Designing a minibinder against a bacterial GNAT-family acetyltransferase

The target is a bacterial protein of the GNAT acetyltransferase family, a group of enzymes that move an acetyl group from acetyl-CoA to a substrate. The chemical problem at this site is its mixture. One part is a helix surface of small residues, A63, A64 and A67, with W60 beside them. Around it lie charges of both signs: E56, D71, E92 and E97 are acidic, while R57, R68, R132, R133 and R163 are basic. A binder has to fill the shallow greasy part and still place each charge beside an opposite one. Everything below, structures and outcomes alike, is computed rather than measured, and experiments may disagree.

Target sequence: MKARRRVRITWLEMREPGWLRPARGRAPAVRRMREPVPEFARFLYETVGGPWLWYERRGWSDAAWAARLADPGVELWVACRGGSPVGYFELERCAGEVQMVHFGLLPRFIGRGWGGPLLARAVQIAWRGQVRRVWLHTCSLDHPAALANYLARGFRIVREESRTVLLPLPVTPGRSADSPASG

The binder is a helical minibinder of 73 residues. At the start, P12 and P14 lie on the alanine surface, and P14 also reaches W60 and R68. R21 pairs with D71 and E92, R36 with E97, E39 with R57, and D38 and D41 with R163. F35 lies against E92 and C94.

Starting design: DEEARRRVRRMPLPELIVLLRRAGRSMPGGLKAFFRLDEEDRNRVLDRVRELFVREGRFPTDEELRRIIAEVR

Co-folded model of the target and the binder:
């Protein structure tokens, strides 16, 4: 069952790598998924995005996930600690611009102070190469601290809009601490 | 080619994006605008691109892609 929900969508950008502000603490180590594993990408998406009602990819087949992972402009990065996946982010590159499509921690690792450092690391990676803009959007259904984390890392708001979206029920906002992703 | 049309009809949307990137030299402005869309609007545009390919066997021109994007919002 789905319900219509009014959400606020905020669009943010960074136009120079020098806008990046560091966070306190050390980021979990990150590695790029170079060998595509559709099952693992789905697991990361569903587990990280589930509390925030990420819905757009829930019906994807393994072939759809494989095609996304094979896209030369797409990078999926896994944050790890002690051999365990603790979070991930996905970048999409086109024409000198990079979108942070997804970013977040697995729910059990929210609240350990890793969201800020991981976001700073993701932004550093996004700026690699000939990049003139890094951008993202986040919505009011994401973790309440998500927008604050993006602003604290140096992103600036470029616009906000309201939309009505169809979402599955029930909606369960996350418990606070580190920001999870926008998606 | 009828085989290509059948493949595109069944193709997952992320795979259609890969094909659109390969065709992107002919629609550089449209492709740039496409990648600035959120995923929901992007998917609506991709459905229109698929429909055109199935009907006419071609990708849109730069102007056509920009028009499709404007219509989807």
């Amino acid at each position: 069952m789905k319900a219509r929900r009014r959400v606020r969508i905020t669009w943010l950008e960074m136009r120079e790598p020098g806008w990046l502000r560091p966070a306190r603490g050390r980021a979990p180590a990150v590695r790029r998924m170079r060998e595509p594993v559709p099952e693992f990408a789905r697991f990361l998406y569903e587990t990280v995005g589930g509390p925030w009602l990420w819905y757009e990819r829930r019906g994807w087949s393994d072939a759809a996930w494989a095609a996304r992972l094979a896209d030369p402009g797409v990078e999926l990065w896994v944050a790890c600690r002690g051999g365990s996946p603790v979070g991930y982010f996905e970048l999409e590159r086109c024409a000198g611009e990079v979108q942070m499509v997804h970013f977040g921690l697995l729910p059990r690792f929210i609240g350990r102070g890793w969201g800020g450092p991981l976001l700073a690391r993701a932004v550093q990676i996004a700026w690699r190469g000939q990049v003139r803009r890094v951008w993202l959007h986040t919505c009011s259904l994401d973790h309440p601290a998500a927008l604050a984390n993006y602003l604290a890392r140096g992103f600036r708001i470029v616009r906000e809009e309201s939309r009505t979206v169809l979402l599955p029920l029930p909606v369960t906002p996350g418990r606070s601490a580190d920001s999870p992703a926008s998606g | 080619d009828e085989e290509a049309r059948r493949r595109v009809r069944r193709m997952p949307l992320p795979e259609l994006i890969v094909l659109l990137r390969r065709a992107g030299r002919s629609m550089p402005g449209g492709l740039k605008a496409f990648f600035r869309l959120d995923e929901e609007d992007r998917n609506r545009v991709l459905d229109r691109v698929r429909e055109l390919f199935v009907r006419e066997g071609r990708f849109p021109t730069d102007e056509e892609l920009r028009r499709i994007i404007a219509e989807v919002r």

The first round is P12S/P14A/L52F. P12, in a loop, touches the target's A63 and A64; P14, at the start of helix 2, covers W60, A64, A67 and R68; L52, in helix 4, has no steady contact with the target. The variant is predicted to bind far worse than the starting design, which stays the running best. The model no longer places the complex with any confidence. A likely factor is the loss of greasy surface over the alanines, since serine is more polar than proline and alanine is smaller, but L52F came along and may share the blame.

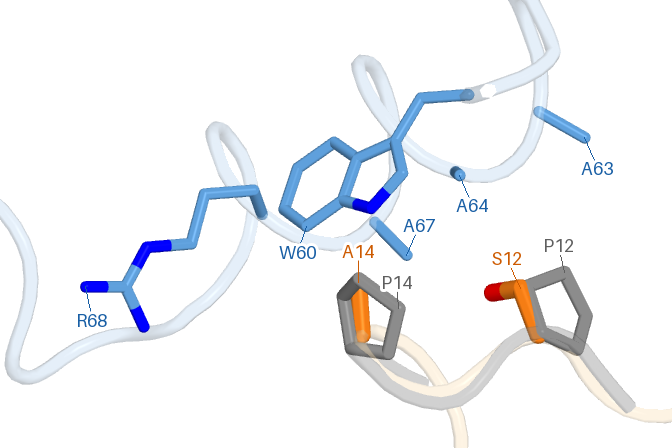
P12S and P14A, new side chains in orange over the old ones in gray, with the target's W60, A63, A64, A67 and R68 in blue. Here and below, any dashes link polar atoms that lie close in one sampled model; the text counts only contacts that most of the models share.

Next comes R21E/E40M. R21, in helix 2, pairs with D71 and E92, and its side chain hydrogen-bonds to the backbone of R93. E40, in helix 4, hydrogen-bonds to Y55, and its own backbone bonds to E56, although its acid also sits near that like-charged residue. Predicted outcome: a large loss of affinity, with no dependable placement. R21E puts a negative charge where the target offers D71 and E92, so repulsion is a reasonable inference, though E40M is not tested separately.

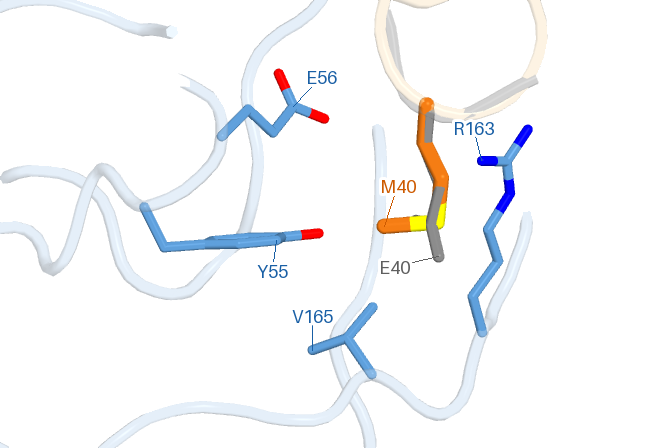
E40M beside the target's Y55, E56, R163 and V165.

The third round is V18L/F35W/R42K. V18, in helix 2, rests on D71; F35, in helix 3, lies against E92 and C94; R42, in helix 4, pairs with E92 while sitting near the like-charged R68. This variant is judged much less sticky toward the target than the running best, again as a prediction, and its pose is not reliable. Both V18L and F35W enlarge a side chain at the contact surface, so crowding is possible, but the round cannot say which mutation matters.

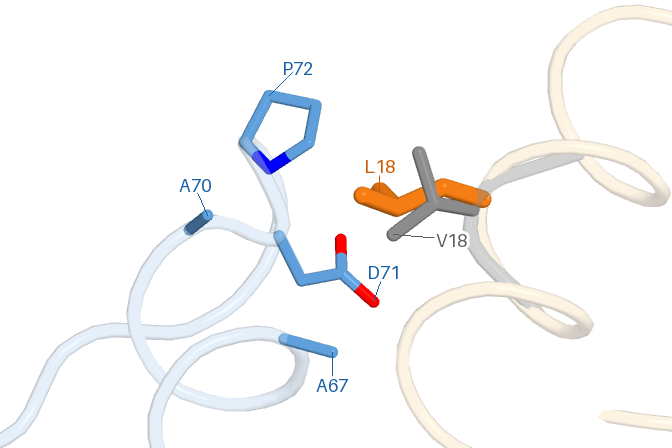
V18L beside the target's A67, A70, D71 and P72.

E40A/R42K returns to two of these helix 4 positions, again starting from the original design: E40 with its bonds to Y55 and E56, and R42 with its pairing to E92. The model expects this variant to bind better than the running best, and both mutations are carried forward. A40 now only grazes E56, while K42 keeps the pairing with E92 and adds a hydrogen bond to Q99. E39 also no longer sits in strained proximity to E56. Removing an acid from beside E56 plausibly helps more than the lost hydrogen bonds hurt, but the two mutations arrive together.

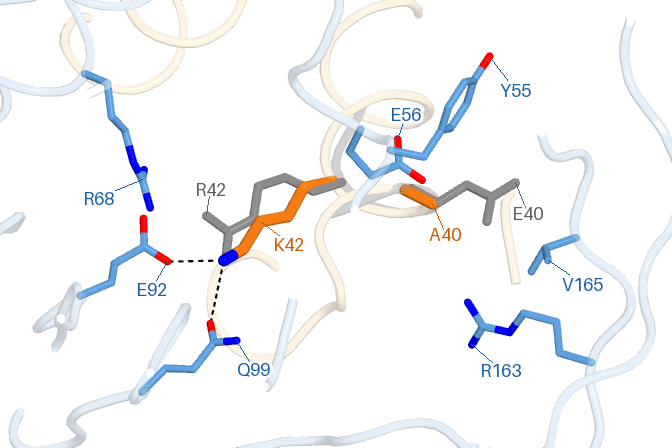
E40A and R42K, with the target's Y55, E56, R68, E92, Q99, R163 and V165.

E39T is a single mutation in helix 4. E39 pairs with R57 and lies against both E56 and R57. Compared with the running best, the variant's affinity is predicted to be far lower, and the complex has no trustworthy pose. Threonine carries no charge, so it cannot replace the pairing with R57. As nothing else changes, the predicted loss belongs to this position.

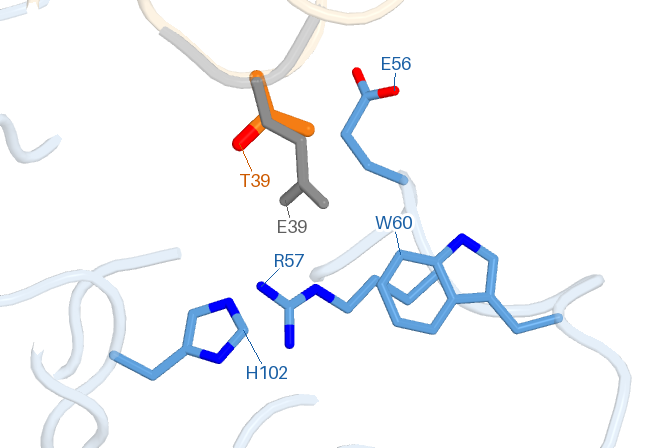
E39T beside the target's E56, R57, W60 and H102.

P14G/D38K changes the helix 2 proline on the alanine surface and D38, a loop residue that pairs with R163 and touches W11 and H137. Set against the running best, this binder is predicted to perform far worse, with its placement lost. Glycine has no side chain to cover the alanines or W60, and lysine would bring a positive charge toward R163. Either could be costly; the round does not separate them.

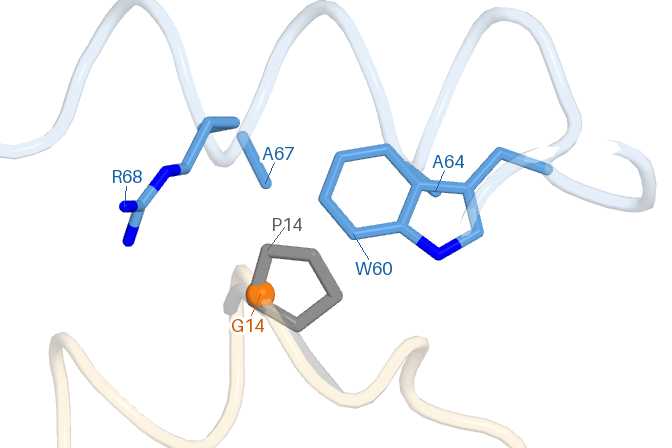
P14G beside the target's W60, A64, A67 and R68.

P14D/A40D/D41Q alters the same proline, the A40 that grazes E56, and D41, a helix 4 acid that lightly touches R163. The prediction is a large loss of affinity, and no pose can be relied on. Aspartate at position 14 puts a charge against a greasy surface, A40D restores an acid near E56, and D41Q gives up a charge that suits R163. Any of these may contribute.

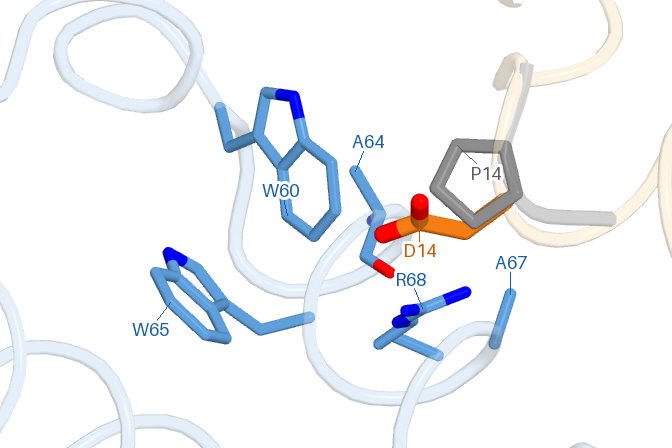
P14D beside the target's W60, A64, W65, A67 and R68.

I69V is a small change in helix 5, at a residue with no steady contact with the target. The variant is nevertheless judged far worse than the running best in predicted binding, and its placement is uncertain. The contacts do not explain this. Valine is slightly smaller than isoleucine, so an effect within the binder itself is conceivable, but nothing here shows it.

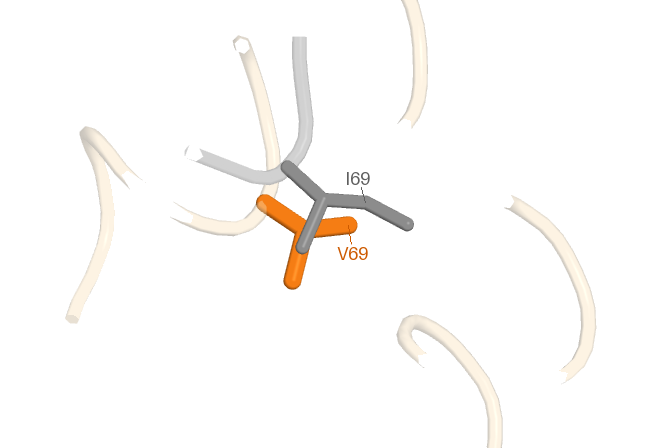
I69V, with no target residue close enough to be drawn.

A4V/A40D/L65F combines two residues that have no steady contact with the target, A4 in helix 1 and L65 in helix 5, with A40, which grazes E56. The modelled result is binding much weaker than the running best, without a confident pose. A40D again places an acid near E56, which may cost affinity, but the two larger side chains away from the interface could equally disturb the binder.

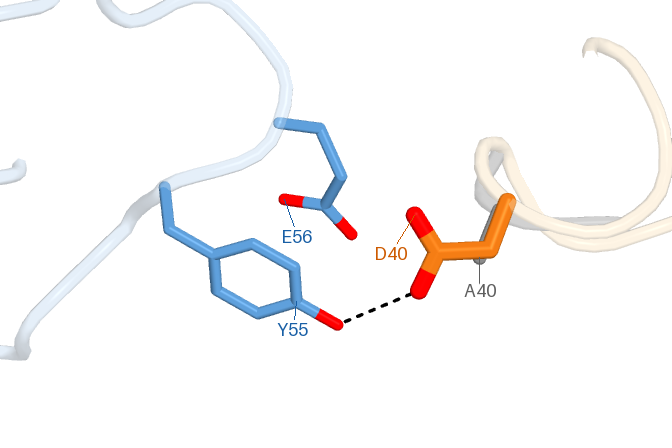
A40D beside the target's Y55 and E56.

R21Y/A40V/R73I touches the helix 2 arginine that pairs with D71 and bonds to the backbone of R93, the A40 near E56, and R73, at the end of the chain, near the like-charged R159. Predicted outcome: a large loss of affinity, with the placement gone. Tyrosine has no positive charge to offer D71, the most likely weakness here, though the other two mutations are not ruled out.

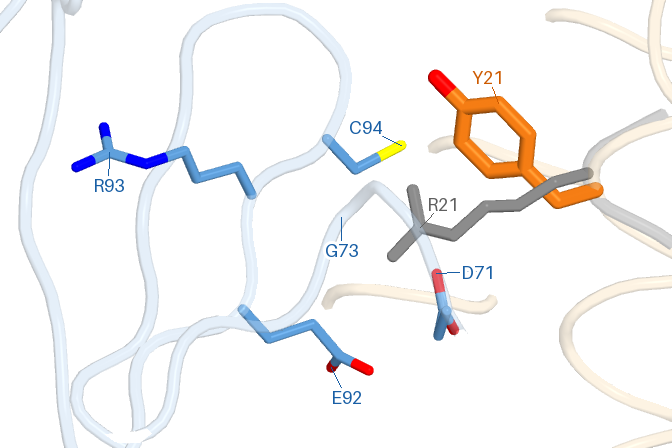
R21Y beside the target's D71, G73, E92, R93 and C94.

D1S changes the first residue of the binder, in a loop with no steady contact with the target. This variant is expected to be stickier toward the target than the running best, and S1 is carried forward. It gains no steady contact either, so the interface offers no explanation for the predicted improvement.

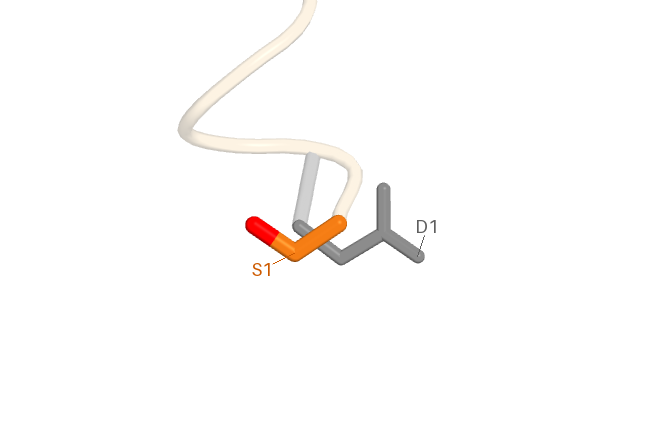
D1S, with no target residue close enough to be drawn.

E15Y/K32L/D38G changes E15 in helix 2, which grazes A67; K32 in helix 3, which sits near the like-charged R132; and D38 in its loop, which pairs with R163 and touches H137. The variant is predicted to bind far worse than the running best, although this time its pose is clear. Y15 settles on A67, and L32 lightly meets C94, A95, E97 and R132. G38 only grazes W11 and H137, and the pairing with R163 is gone. That lost charge pair is a plausible main cost, outweighing the new greasy contact.

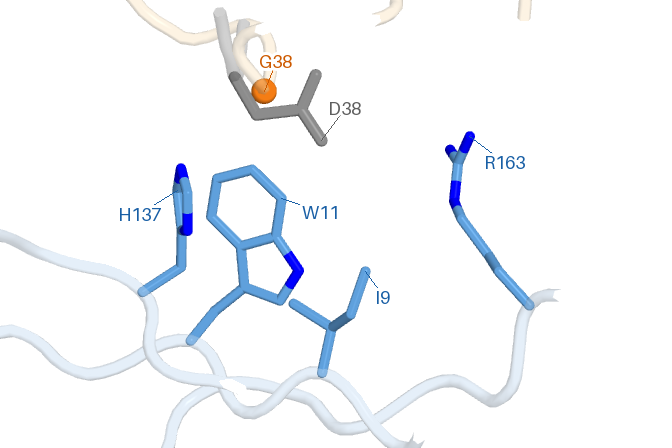
D38G beside the target's I9, W11, H137 and R163.

P14A/K32R/A40D revisits the proline on the alanine surface, the lysine near R132 and the alanine near E56. Its affinity is predicted to be far below that of the running best, and no placement is dependable. K32R keeps the charge, so the smaller side chain at 14 and the acid near E56 are the likelier problems, but the round leaves this open.

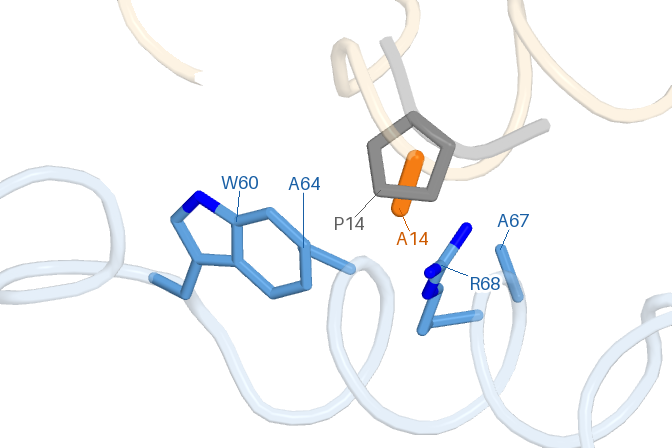
P14A beside the target's W60, A64, A67 and R68.

K42R puts arginine back at a helix 4 position where lysine pairs with E92 and hydrogen-bonds to Q99. The model sees about the same affinity as the running best, which keeps its lysine. R42 still pairs with E92 but loses the bond to Q99 and sits near the like-charged R68, while D38 gains contact with W11. Keeping a positive charge beside E92 is probably what matters. The near-tie also hints that E40A supplied much of the gain when it arrived with R42K, though the background has since changed.

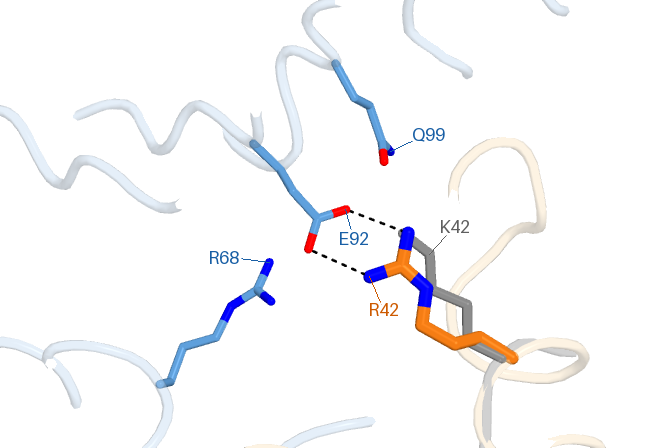
K42R beside the target's R68, E92 and Q99.

L31A/F35L makes two helix 3 side chains smaller. L31 has no steady contact with the target, and F35 lies against E92 and C94. The pair is judged far less sticky than the running best, a prediction that comes without a reliable pose. Leucine lacks the aromatic ring of F35 and may cover this surface less well, but L31A also removes greasy bulk, and the two are not separated.

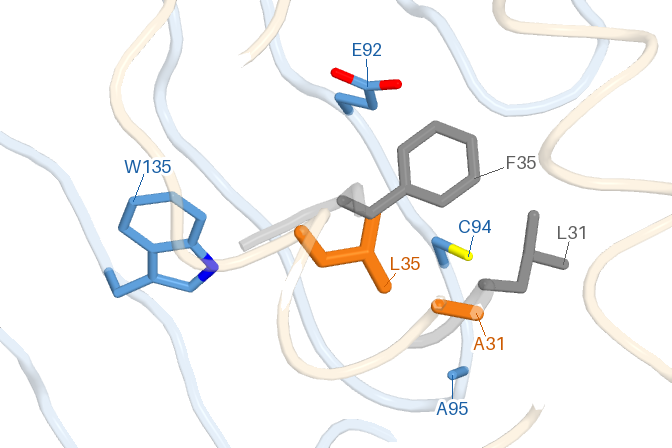
L31A and F35L, with the target's E92, C94, A95 and W135.

D41E lengthens the helix 4 acid that lightly touches R163 while keeping its charge. On its own, it is predicted to bind worse than the running best, a plain loss rather than a collapse. E41 touches R163 just as lightly, so the contacts do not account for the difference. The length of the side chain may matter as well as its charge.

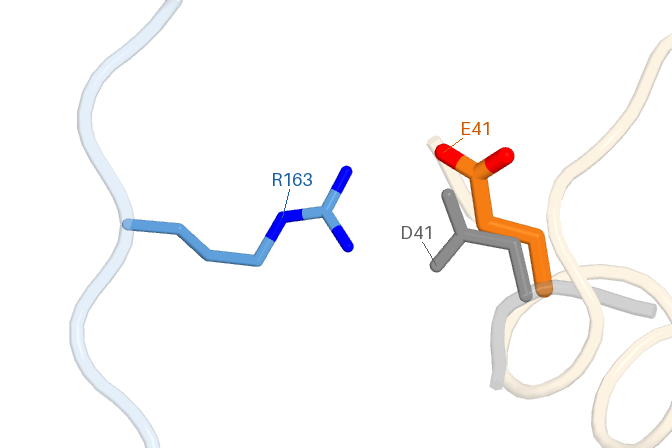
D41E beside the target's R163.

I17T/R22K/L31I changes I17 in helix 2, which grazes R68 and D71, together with R22 in helix 2 and L31 in helix 3, neither with a steady contact. Predicted outcome: a gain of affinity, and all three mutations are carried forward. T17 now grazes only D71, I31 lightly touches C94, and R21 loses some of its contact with D71 and G73. A polar threonine may suit the charged surroundings of position 17 better than isoleucine, but the gain cannot be assigned to any one mutation.

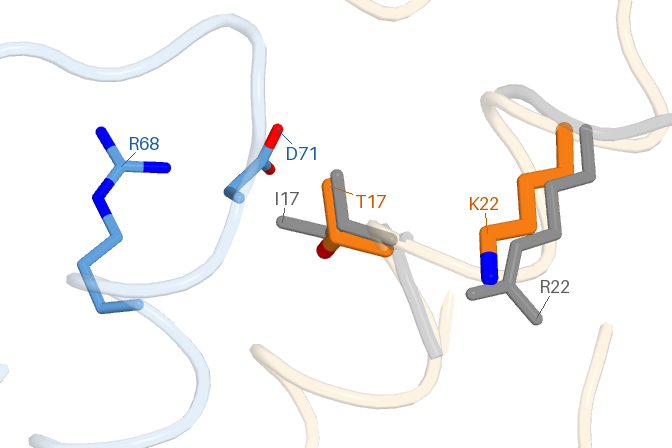
I17T and R22K, with the target's R68 and D71.

E15S/K32E/E39V changes the E15 that grazes A67, the K32 near R132, and the E39 that pairs with R57 and lies against E56 and R57. The variant is predicted to underperform the running best by a wide margin, with a clear pose. S15 still grazes A67, E32 lies on A95, and R21 gains a pairing with E92. V39 keeps only its contact with E56, and P12 loses its hold on A63. The missing partner for R57 is the likeliest cost, in line with E39T.

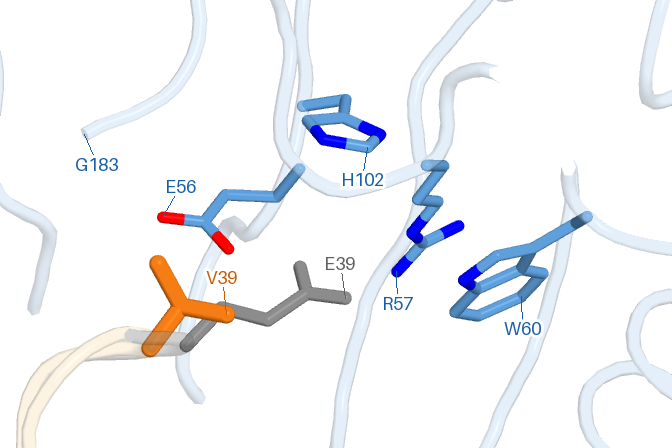
E39V beside the target's E56, R57, W60, H102 and G183.

The running best at this point is the overall best, predicted to bind far better than the starting design. It carries D1S, I17T, R22K, L31I, E40A and R42K.

Final design: SEEARRRVRRMPLPELTVLLRKAGRSMPGGIKAFFRLDEADKNRVLDRVRELFVREGRFPTDEELRRIIAEVR

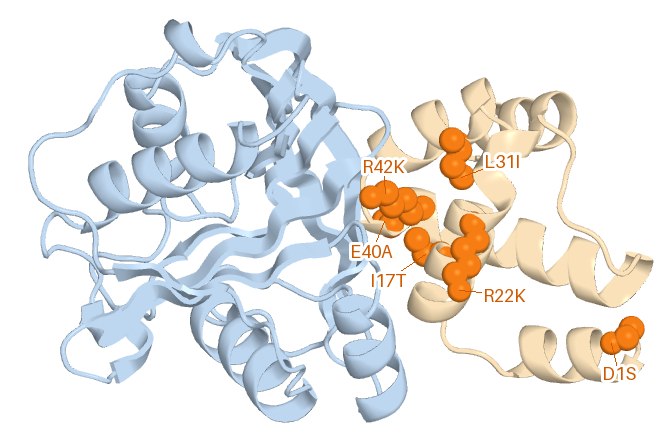
The whole final complex, target in pale blue and binder in pale orange, with the side chains that differ from the start as orange spheres.

For the next binder at this site, the predictions favor matching charges first. Position 39 has the clearest case: it wants an acid for R57, and threonine alone is enough for a large predicted loss. Position 21 wants a positive charge for D71; glutamate and tyrosine both fare badly there, though always in company. Position 38 wants an acid for R163, with the same caveat for lysine and glycine. Position 41 favors aspartate, even over glutamate. Position 42 needs a positive charge for E92, and lysine and arginine serve about equally. R36, paired with E97, is never varied, so its importance remains an assumption.

The greasy contacts look just as particular. Proline at 14 suits the alanines and W60, and every variant with alanine, glycine or aspartate there does far worse, though never as a lone change. P12 and F35 are also best kept, on similarly shared evidence. Near E56, alanine at 40 is a sensible choice, and a fresh acid there is best avoided, since every variant with A40D falls well behind. Finally, D1S and I69V are a warning that residues far from the target can shift the prediction in either direction, for reasons the contacts do not show.